# Mutating a minibinder against a bacterial ABC transporter ATP-binding protein

A histidine flanked by threonine and aspartate marks this site on a bacterial ABC transporter ATP-binding protein, sitting in a loop just past a largely hydrophobic strand.

Target sequence: MRQRAALIRTLVLKPELLLLDEPFSALDYQTRLNTANDIGNIIKKEHKTAILVTHDISEAVSLGSQVVVLTRRPATVKRVIPVQFPSGLTPLERRNTPEFKTYFNLIWKELTEHA

Starting binder: MSELARSFNETLLRIKEEKGNVMVAFQPAEGASPEVFEEAKRLFSELAESEDEDVRELARVALEILEAAQ

This is the structural model for those sequences.
Amino acid sequence: MRQRAALIRTLVLKPELLLLDEPFSALDYQTRLNTANDIGNIIKKEHKTAILVTHDISEAVSLGSQVVVLTRRPATVKRVIPVQFPSGLTPLERRNTPEFKTYFNLIWKELTEHA
Amino acid sequence: MSELARSFNETLLRIKEEKGNVMVAFQPAEGASPEVFEEAKRLFSELAESEDEDVRELARVALEILEAAQ
Repeated sequence: MRQRAALIRTLVLKPELLLLDEPFSALDYQTRLNTANDIGNIIKKEHKTAILVTHDISEAVSLGSQVVVLTRRPATVKRVIPVQFPSGLTPLERRNTPEFKTYFNLIWKELTEHA
Repeated sequence: MSELARSFNETLLRIKEEKGNVMVAFQPAEGASPEVFEEAKRLFSELAESEDEDVRELARVALEILEAAQ
């Protein structure tokens, strides 16, 4: 509970910009799915720009439209992956599309390959 | 470096060290005010001065994404 409230309050300066810094890492899986979906819907409804820092591929793909992958090996930005879904999908609905599986596998490959 | 930029830099370094990978996901708002984009660009301009080369490169890519979204 405190962790979730703290994540929401990491937005520092403007109501139109939401900065999410590992926002779900302390939550169990089921709560993480529901919270990410709720936050994603709020971002869309309120017309916010969101910047999410995460280690979780599913969070990045369900919430973002551009995903930048940084890997320890090589020690550099590896790829920028544009993420597109049919319009109107919630983050939870995105997870149930064939597009999600494609993006997940693409990013996973980037994270596990060295060249 | 601002308090926000320092916090982001520390988080990126921690995740990179602990998990070996980090992702930054961007969801630009259609019709966001120019001030929102300028604040985001200011953040990554500060991160482009990070002591860590990977954070610097991530910041440069983020700035390109933000410029394209305006």

The 70-residue binder has three helices and one strand, which forms backbone hydrogen bonds with two target strands. All structures are computed, and every change in binding is a prediction with no laboratory measurement behind it. Each candidate is built on, and compared with, the best design so far, called the working design. Residues belong to the binder unless marked as the target's.

## Candidate 1

G20->A, V24->A, L58->I and I65->V come together. The backbones of loop G20 and strand V24 bond to target R72 and V68, respectively. In helix 3, L58 grazes target L70 and V77, and I65 rests against target Q66 and V80.

The set is predicted to be harmful. The binder has no reliable placement, so contacts cannot identify the cause.

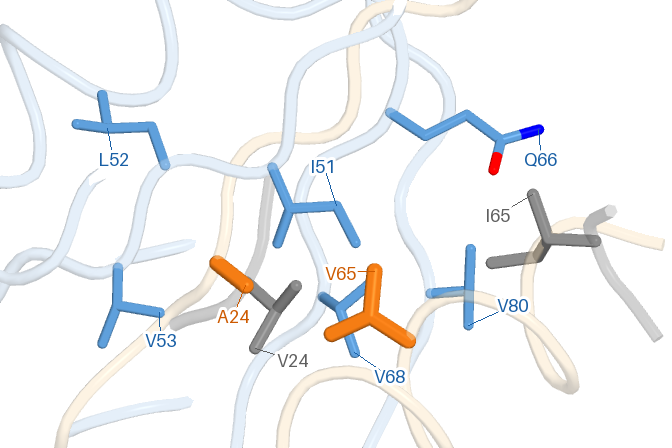
V24->A and I65->V near target Q66, V68 and V80, with old side chains gray, new ones orange and target residues blue. Each close-up shows one of several predicted models, with close polar atoms joined by dashes; the discussion ignores those that don't recur across predictions.

## Candidate 2

E57->H replaces a helix 3 glutamate lying against target V77.

The modelled interaction gets weaker, and the binder's position becomes uncertain. Histidine may lack the reach or charge that suits glutamate here.

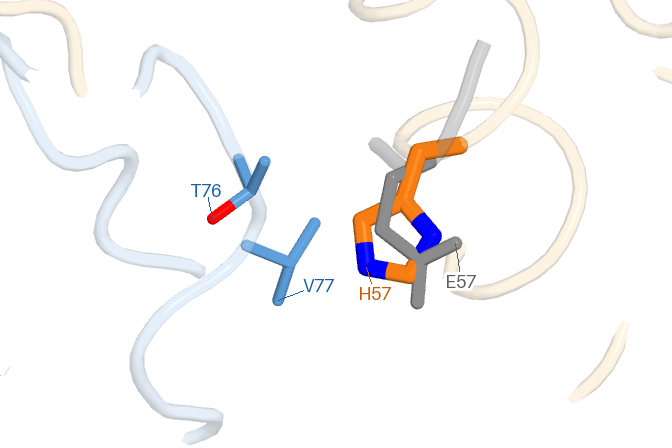
E57->H beside target T76 and V77.

## Candidate 3

This candidate combines L4->R, E35->D, V36->I and L58->Y. In helix 1, L4 touches target L19. In helix 2, V36 meets target E16 and E35 has no lasting partner, while L58 makes only marginal contact.

Predicted binding falls, leaving no dependable arrangement. Placing charged arginine against a target leucine is one plausible cost.

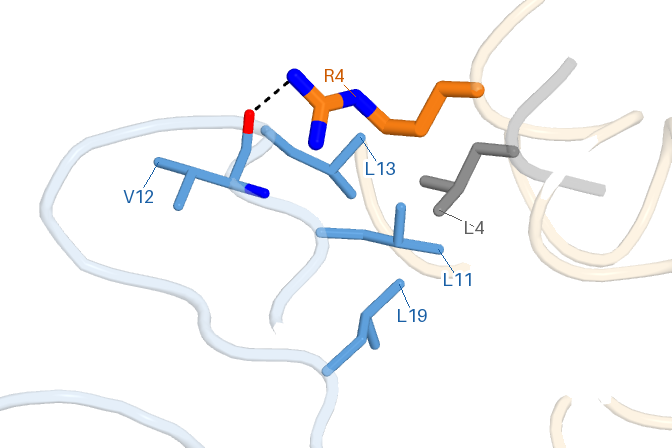
L4->R among target L11, V12, L13 and L19.

## Candidate 4

A25->H enlarges a strand residue that pairs with the backbone of target L52 and nestles against target L52 and A60.

The mutation is predicted to be harmful. No clear complex emerges, but a ring probably crowds a space suited to a methyl group.

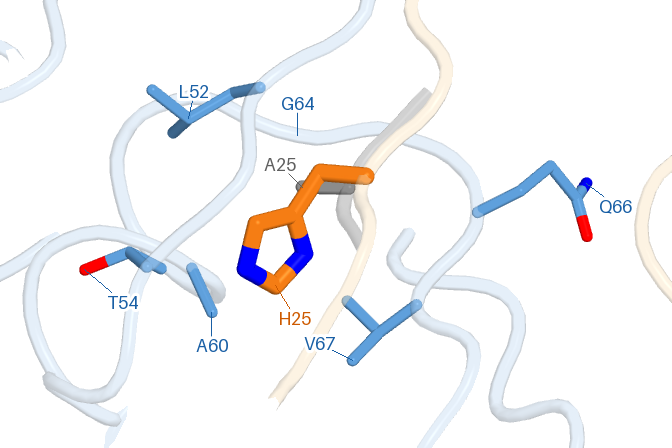
A25->H near target L52, T54 and A60.

## Candidate 5

I15->L, A25->G, A29->G and A32->D span helix 1, the strand and the following loop. I15 touches target E22, A25 meets target L52 and A60, A29 lies along target H47 to T49, and A32 skims target T49.

The modelled interaction weakens, with no settled placement. The glycines may sacrifice packing and loosen the backbone, though neither is tested alone.

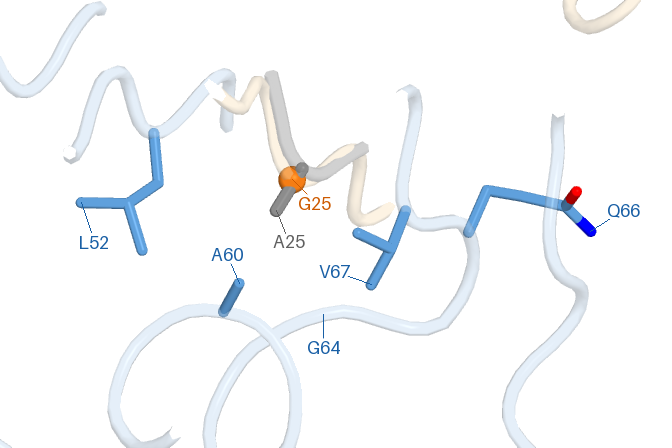
A25->G with target L52, A60 and V67.

## Candidate 6

F26->Y adds a hydroxyl to a strand ring that lies against target I51 and V68. The F26 backbone bonds to target S65 and Q66.

This addition is predicted to be harmful, and the new contacts are unresolved. Burying a polar group among hydrophobic side chains could explain the loss.

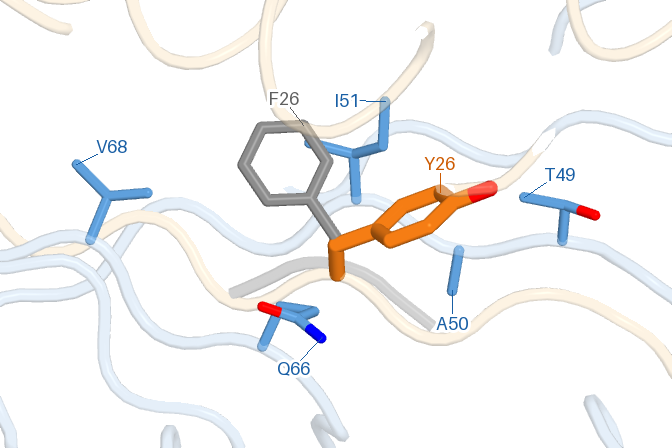
F26->Y near target I51, Q66 and V68.

## Candidate 7

R14->Q and P28->S alter two peripheral residues. R14 in helix 1 brushes target D21 and E22, and loop P28 brushes target T49 and S65.

The result is a weaker modelled interaction of uncertain geometry. Losing either positive charge near the acids or proline's rigidity might be responsible.

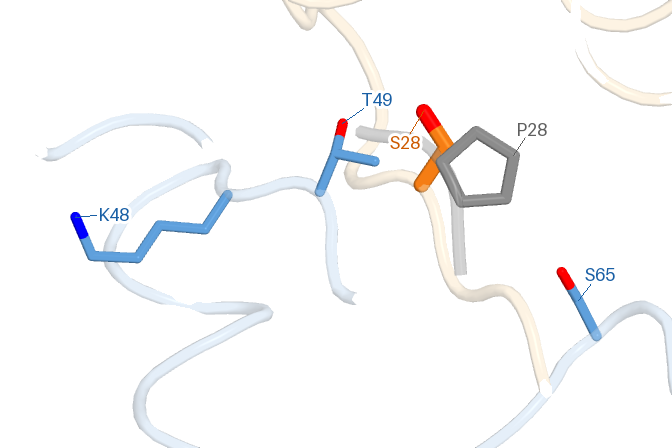
P28->S beside target K48, T49 and S65.

## Candidate 8

E17->T changes a helix 1 residue with no consistent target contact, while L43->F enlarges a helix 2 residue touching target L19.

The pair is predicted to be harmful. Without a trustworthy complex, both crowding by phenylalanine and threonine's poor fit to helices remain possible.

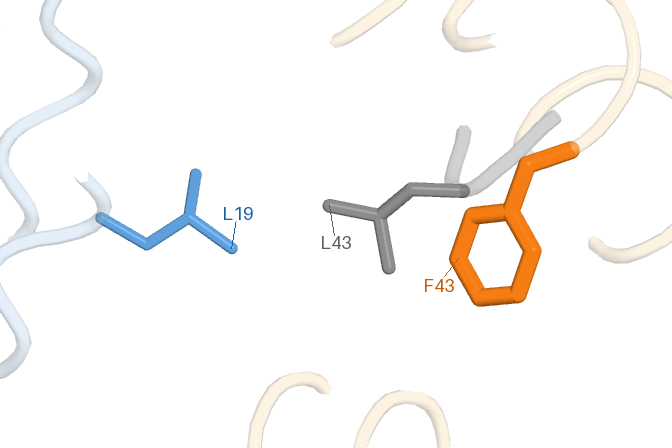
L43->F near target L19, with the variant overlaid on the earlier design's pose.

## Candidate 9

The mutations are F8->L, A32->M, A40->R and L58->Q. F8 in helix 1 covers target L19, I51 and V53. The others touch lightly: A32 at target T49, A40 at target L17 and I51, and L58 at target L70 and V77.

The modelled interaction gets weaker and loses its defined arrangement. A smaller side chain at 8 and polar ones at 40 and 58 may all match this hydrophobic surface poorly.

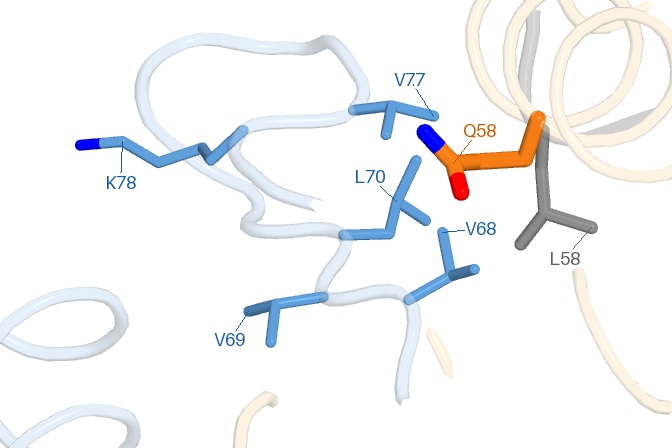
L58->Q near target V68, L70 and V77, superimposed on the earlier design's pose.

## Candidate 10

E17->T returns, now with M23->V. E17 has no steady partner, whereas strand residue M23 bonds to the backbone of target T54 and reaches among target H55, D56, I57, A60, V67 and V69.

Together they are predicted to be harmful, with no reliable placement. Valine may be too short for this pocket, although E17->T could contribute.

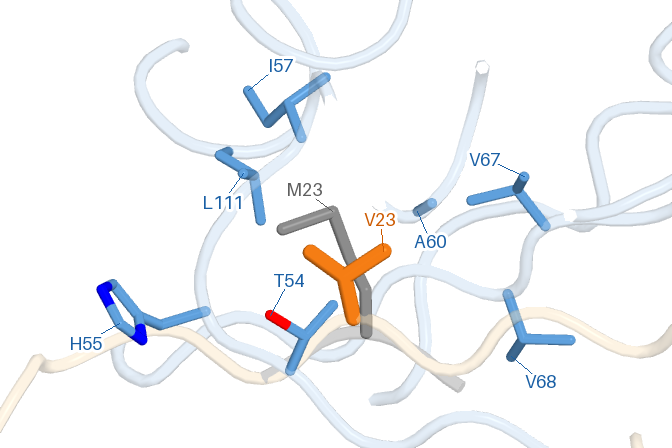
M23->V among target T54, I57, A60 and V67.

## Candidate 11

M23->G, on its own, removes the side chain from that same pocket.

The modelled interaction gets much weaker, and the binder's position is unresolved. An empty pocket and a floppier strand are the likely reasons.

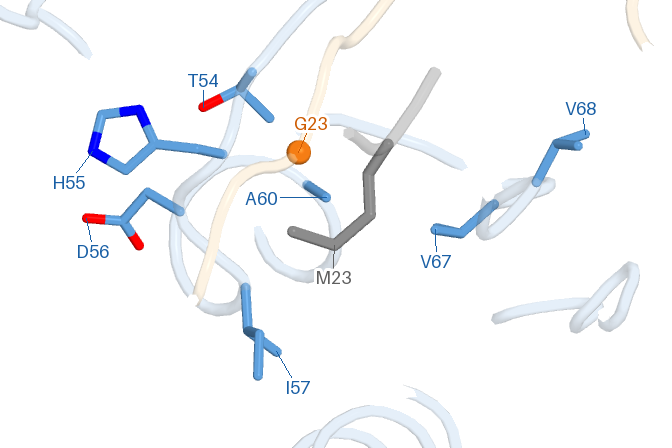
M23->G near target I57, A60 and V67, placed on the earlier design's pose.

## Candidate 12

The starting binder, still the working design, receives M23->L, E39->T, D54->A and E57->Y. M23 occupies the pocket, E39 in helix 2 touches target K14, and D54 and E57 in helix 3 touch target A75 and V77, respectively.

The combination is predicted to be helpful and becomes the working design. L23 keeps the backbone bond and trades packing against target H55 and D56 for target T54 and I107. T39 meets target L13 and L17, A54 meets target T76, and Y57 meets target K78, which also gains a salt bridge with E53. Leucine may suit the hydrophobic pocket better, but the credit cannot be divided.

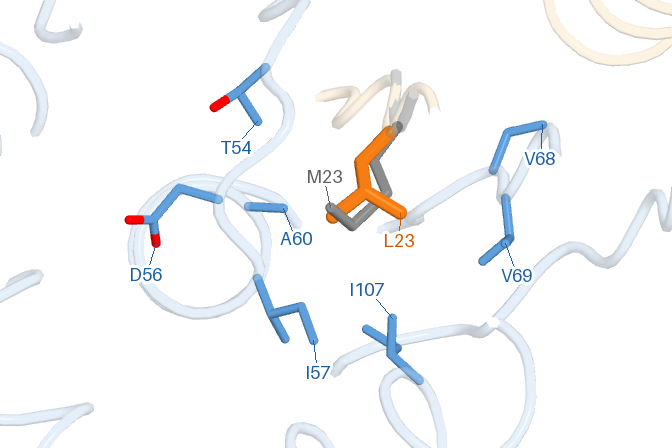
M23->L among target T54, I57, A60, V69 and I107.

## Candidate 13

Q27->S accompanies L66->Q. At the strand's end, Q27 pairs with the backbone of target A50, while L66 in helix 3 just reaches target T49.

A much weaker modelled interaction follows. S27 retains the backbone bond and Q66 gains a hydrogen bond to target T49. In helix 1, however, L4 loses target L19, F8 loses target V53, and T11 loses its hydrogen bond to target D21. That helix finds other contacts, but its rearrangement may cost more than they return.

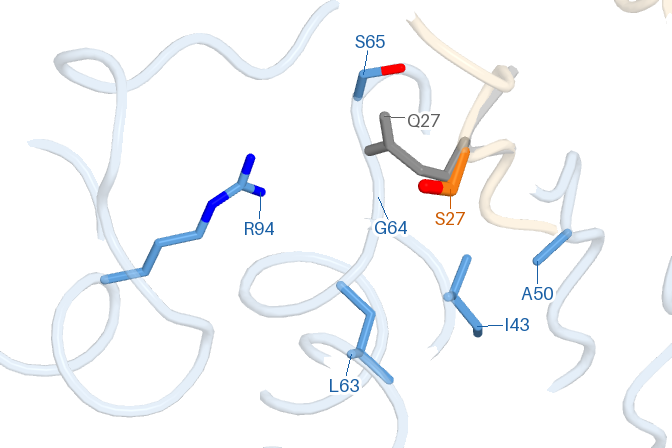
Q27->S near target I43, A50, L63 and R94.

## Candidate 14

N21->Y puts an aromatic ring at the start of the strand, where asparagine touches target T71 and L111.

The modelled interaction gets much stronger, and Y21 joins the working design. Tyrosine keeps both contacts, lies against target H55 and hydrogen-bonds to its backbone. Nearby, K16 gains target L70 and R72, and E17 forms a salt bridge with target R72, though R14 loses one with target D21. The single mutation probably works by combining a broad packing surface with a far-reaching hydroxyl.

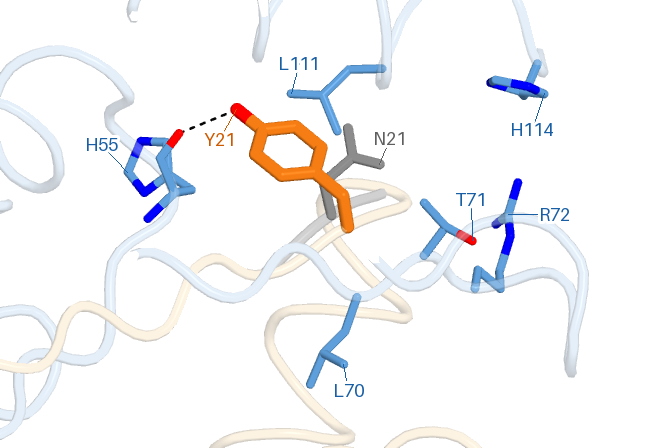
N21->Y with target H55, T71, R72 and L111.

## Candidate 15

K16->D reverses a helix 1 charge lying along target L70, T71 and R72. L23->M restores methionine where leucine reaches target I107.

The pair is predicted to be very harmful. D16 forms a salt bridge with target R72 but gives up lysine's packing, and M23 returns to target H55 and D56 at the expense of target I107. The new charge pair apparently cannot replace the lost packing, though either mutation could dominate.

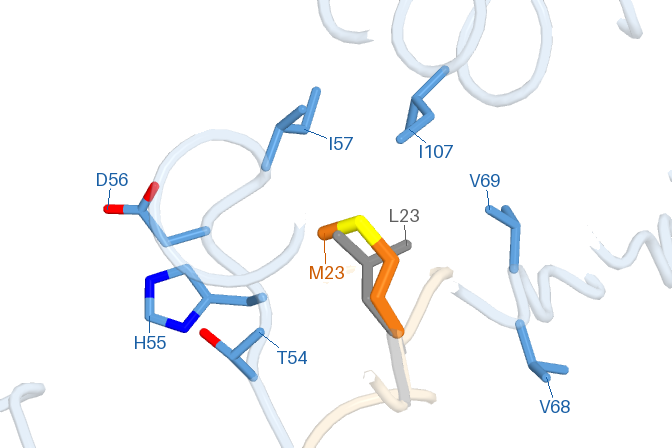
L23->M near target H55, D56, I57 and I107.

## Candidate 16

L58->F enlarges a helix 3 leucine that now sits against target V68 and L70.

The modelled interaction weakens sharply. F58 keeps both neighbours, but E53 loses its salt bridge with target K78 and Y57 loses target V80. The bulkier ring may nudge helix 3 out of position.

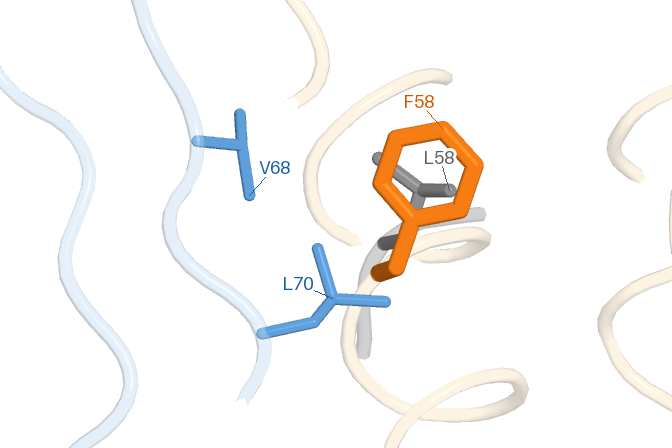
L58->F beside target V68 and L70.

## Candidate 17

K19->M, V22->H, A25->L and E53->D are tried together. K19 in helix 1 touches target H55, and E53 pairs with target K78. On the strand, V22 lies against target L70, and A25 against target L52 and A60.

This set is predicted to be strongly harmful, and no dependable complex remains. Crowding at 25 would agree with candidate 4, but is not isolated here.

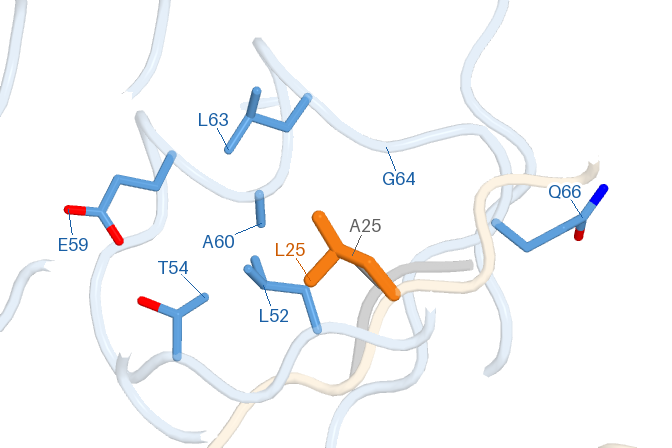
A25->L among target L52, A60 and L63.

## Candidate 18

A48->E alters a helix 2 position without a lasting target contact. Y57->E restores glutamate where tyrosine leans on target K78 and V80.

The modelled interaction gets stronger, and both mutations are kept. E57 lies against target T76 and V77, hydrogen-bonding to the former and to the backbone of the latter, while E48 still has no steady partner. R14 regains its salt bridge with target D21 as E53 loses its own with target K78. The bonds from E57 are a plausible explanation, though E48 could help indirectly.

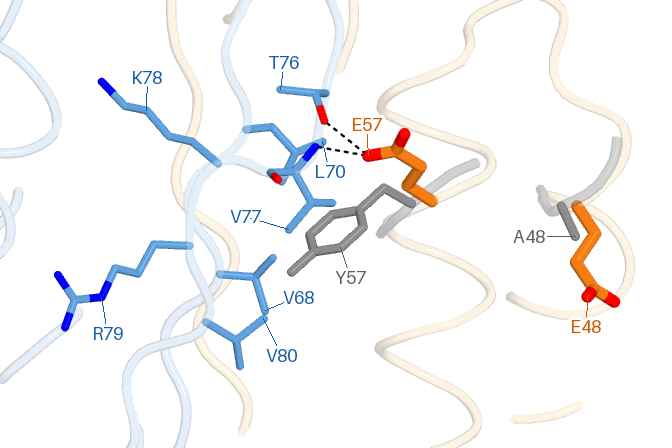
Y57->E and A48->E, shown with target T76, V77, K78 and V80.

## The resulting design

Candidate 18 is the best overall, with predicted binding far stronger than at the start. Its net mutations are N21->Y, M23->L, E39->T, A48->E and D54->A.

Final sequence: MSELARSFNETLLRIKEEKGYVLVAFQPAEGASPEVFETAKRLFSELEESEDEAVRELARVALEILEAAQ

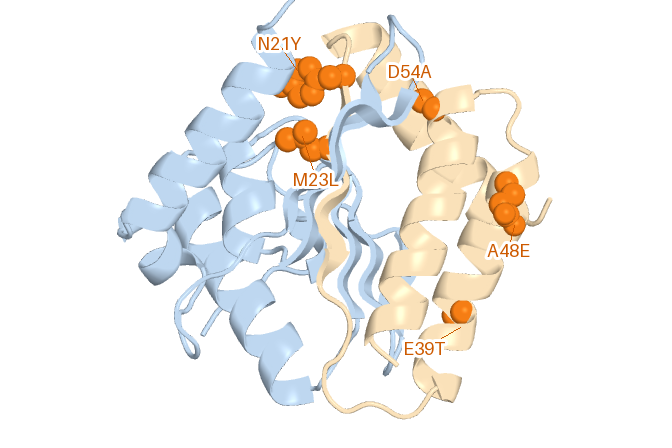
The whole final complex, with the target pale blue, the binder pale orange and side chains that differ from the start as orange spheres.

## What this target wants

The predictions favor a strand at binder positions 21 to 27 that pairs with the target's backbone and carries closely fitted side chains. Tyrosine at 21, reaching target H55, gives the clearest gain. Position 23 appears to need a sizeable hydrophobic residue, with leucine preferred to methionine in combined changes. Position 25 favors alanine, and 26 favors phenylalanine.

Around the strand, the best model keeps hydrophobic L4 and F8 against target L19, leucine at 58 against target V68 and L70, and a long side chain at 16. Glutamate at 57 supplies hydrogen bonds to target T76 and V77.

The predictions argue against glycine in the strand, bulk at 25, a hydroxyl on the ring at 26, histidine at 57 and phenylalanine at 58. They also caution against gaining a hydrogen bond or salt bridge at the price of established packing.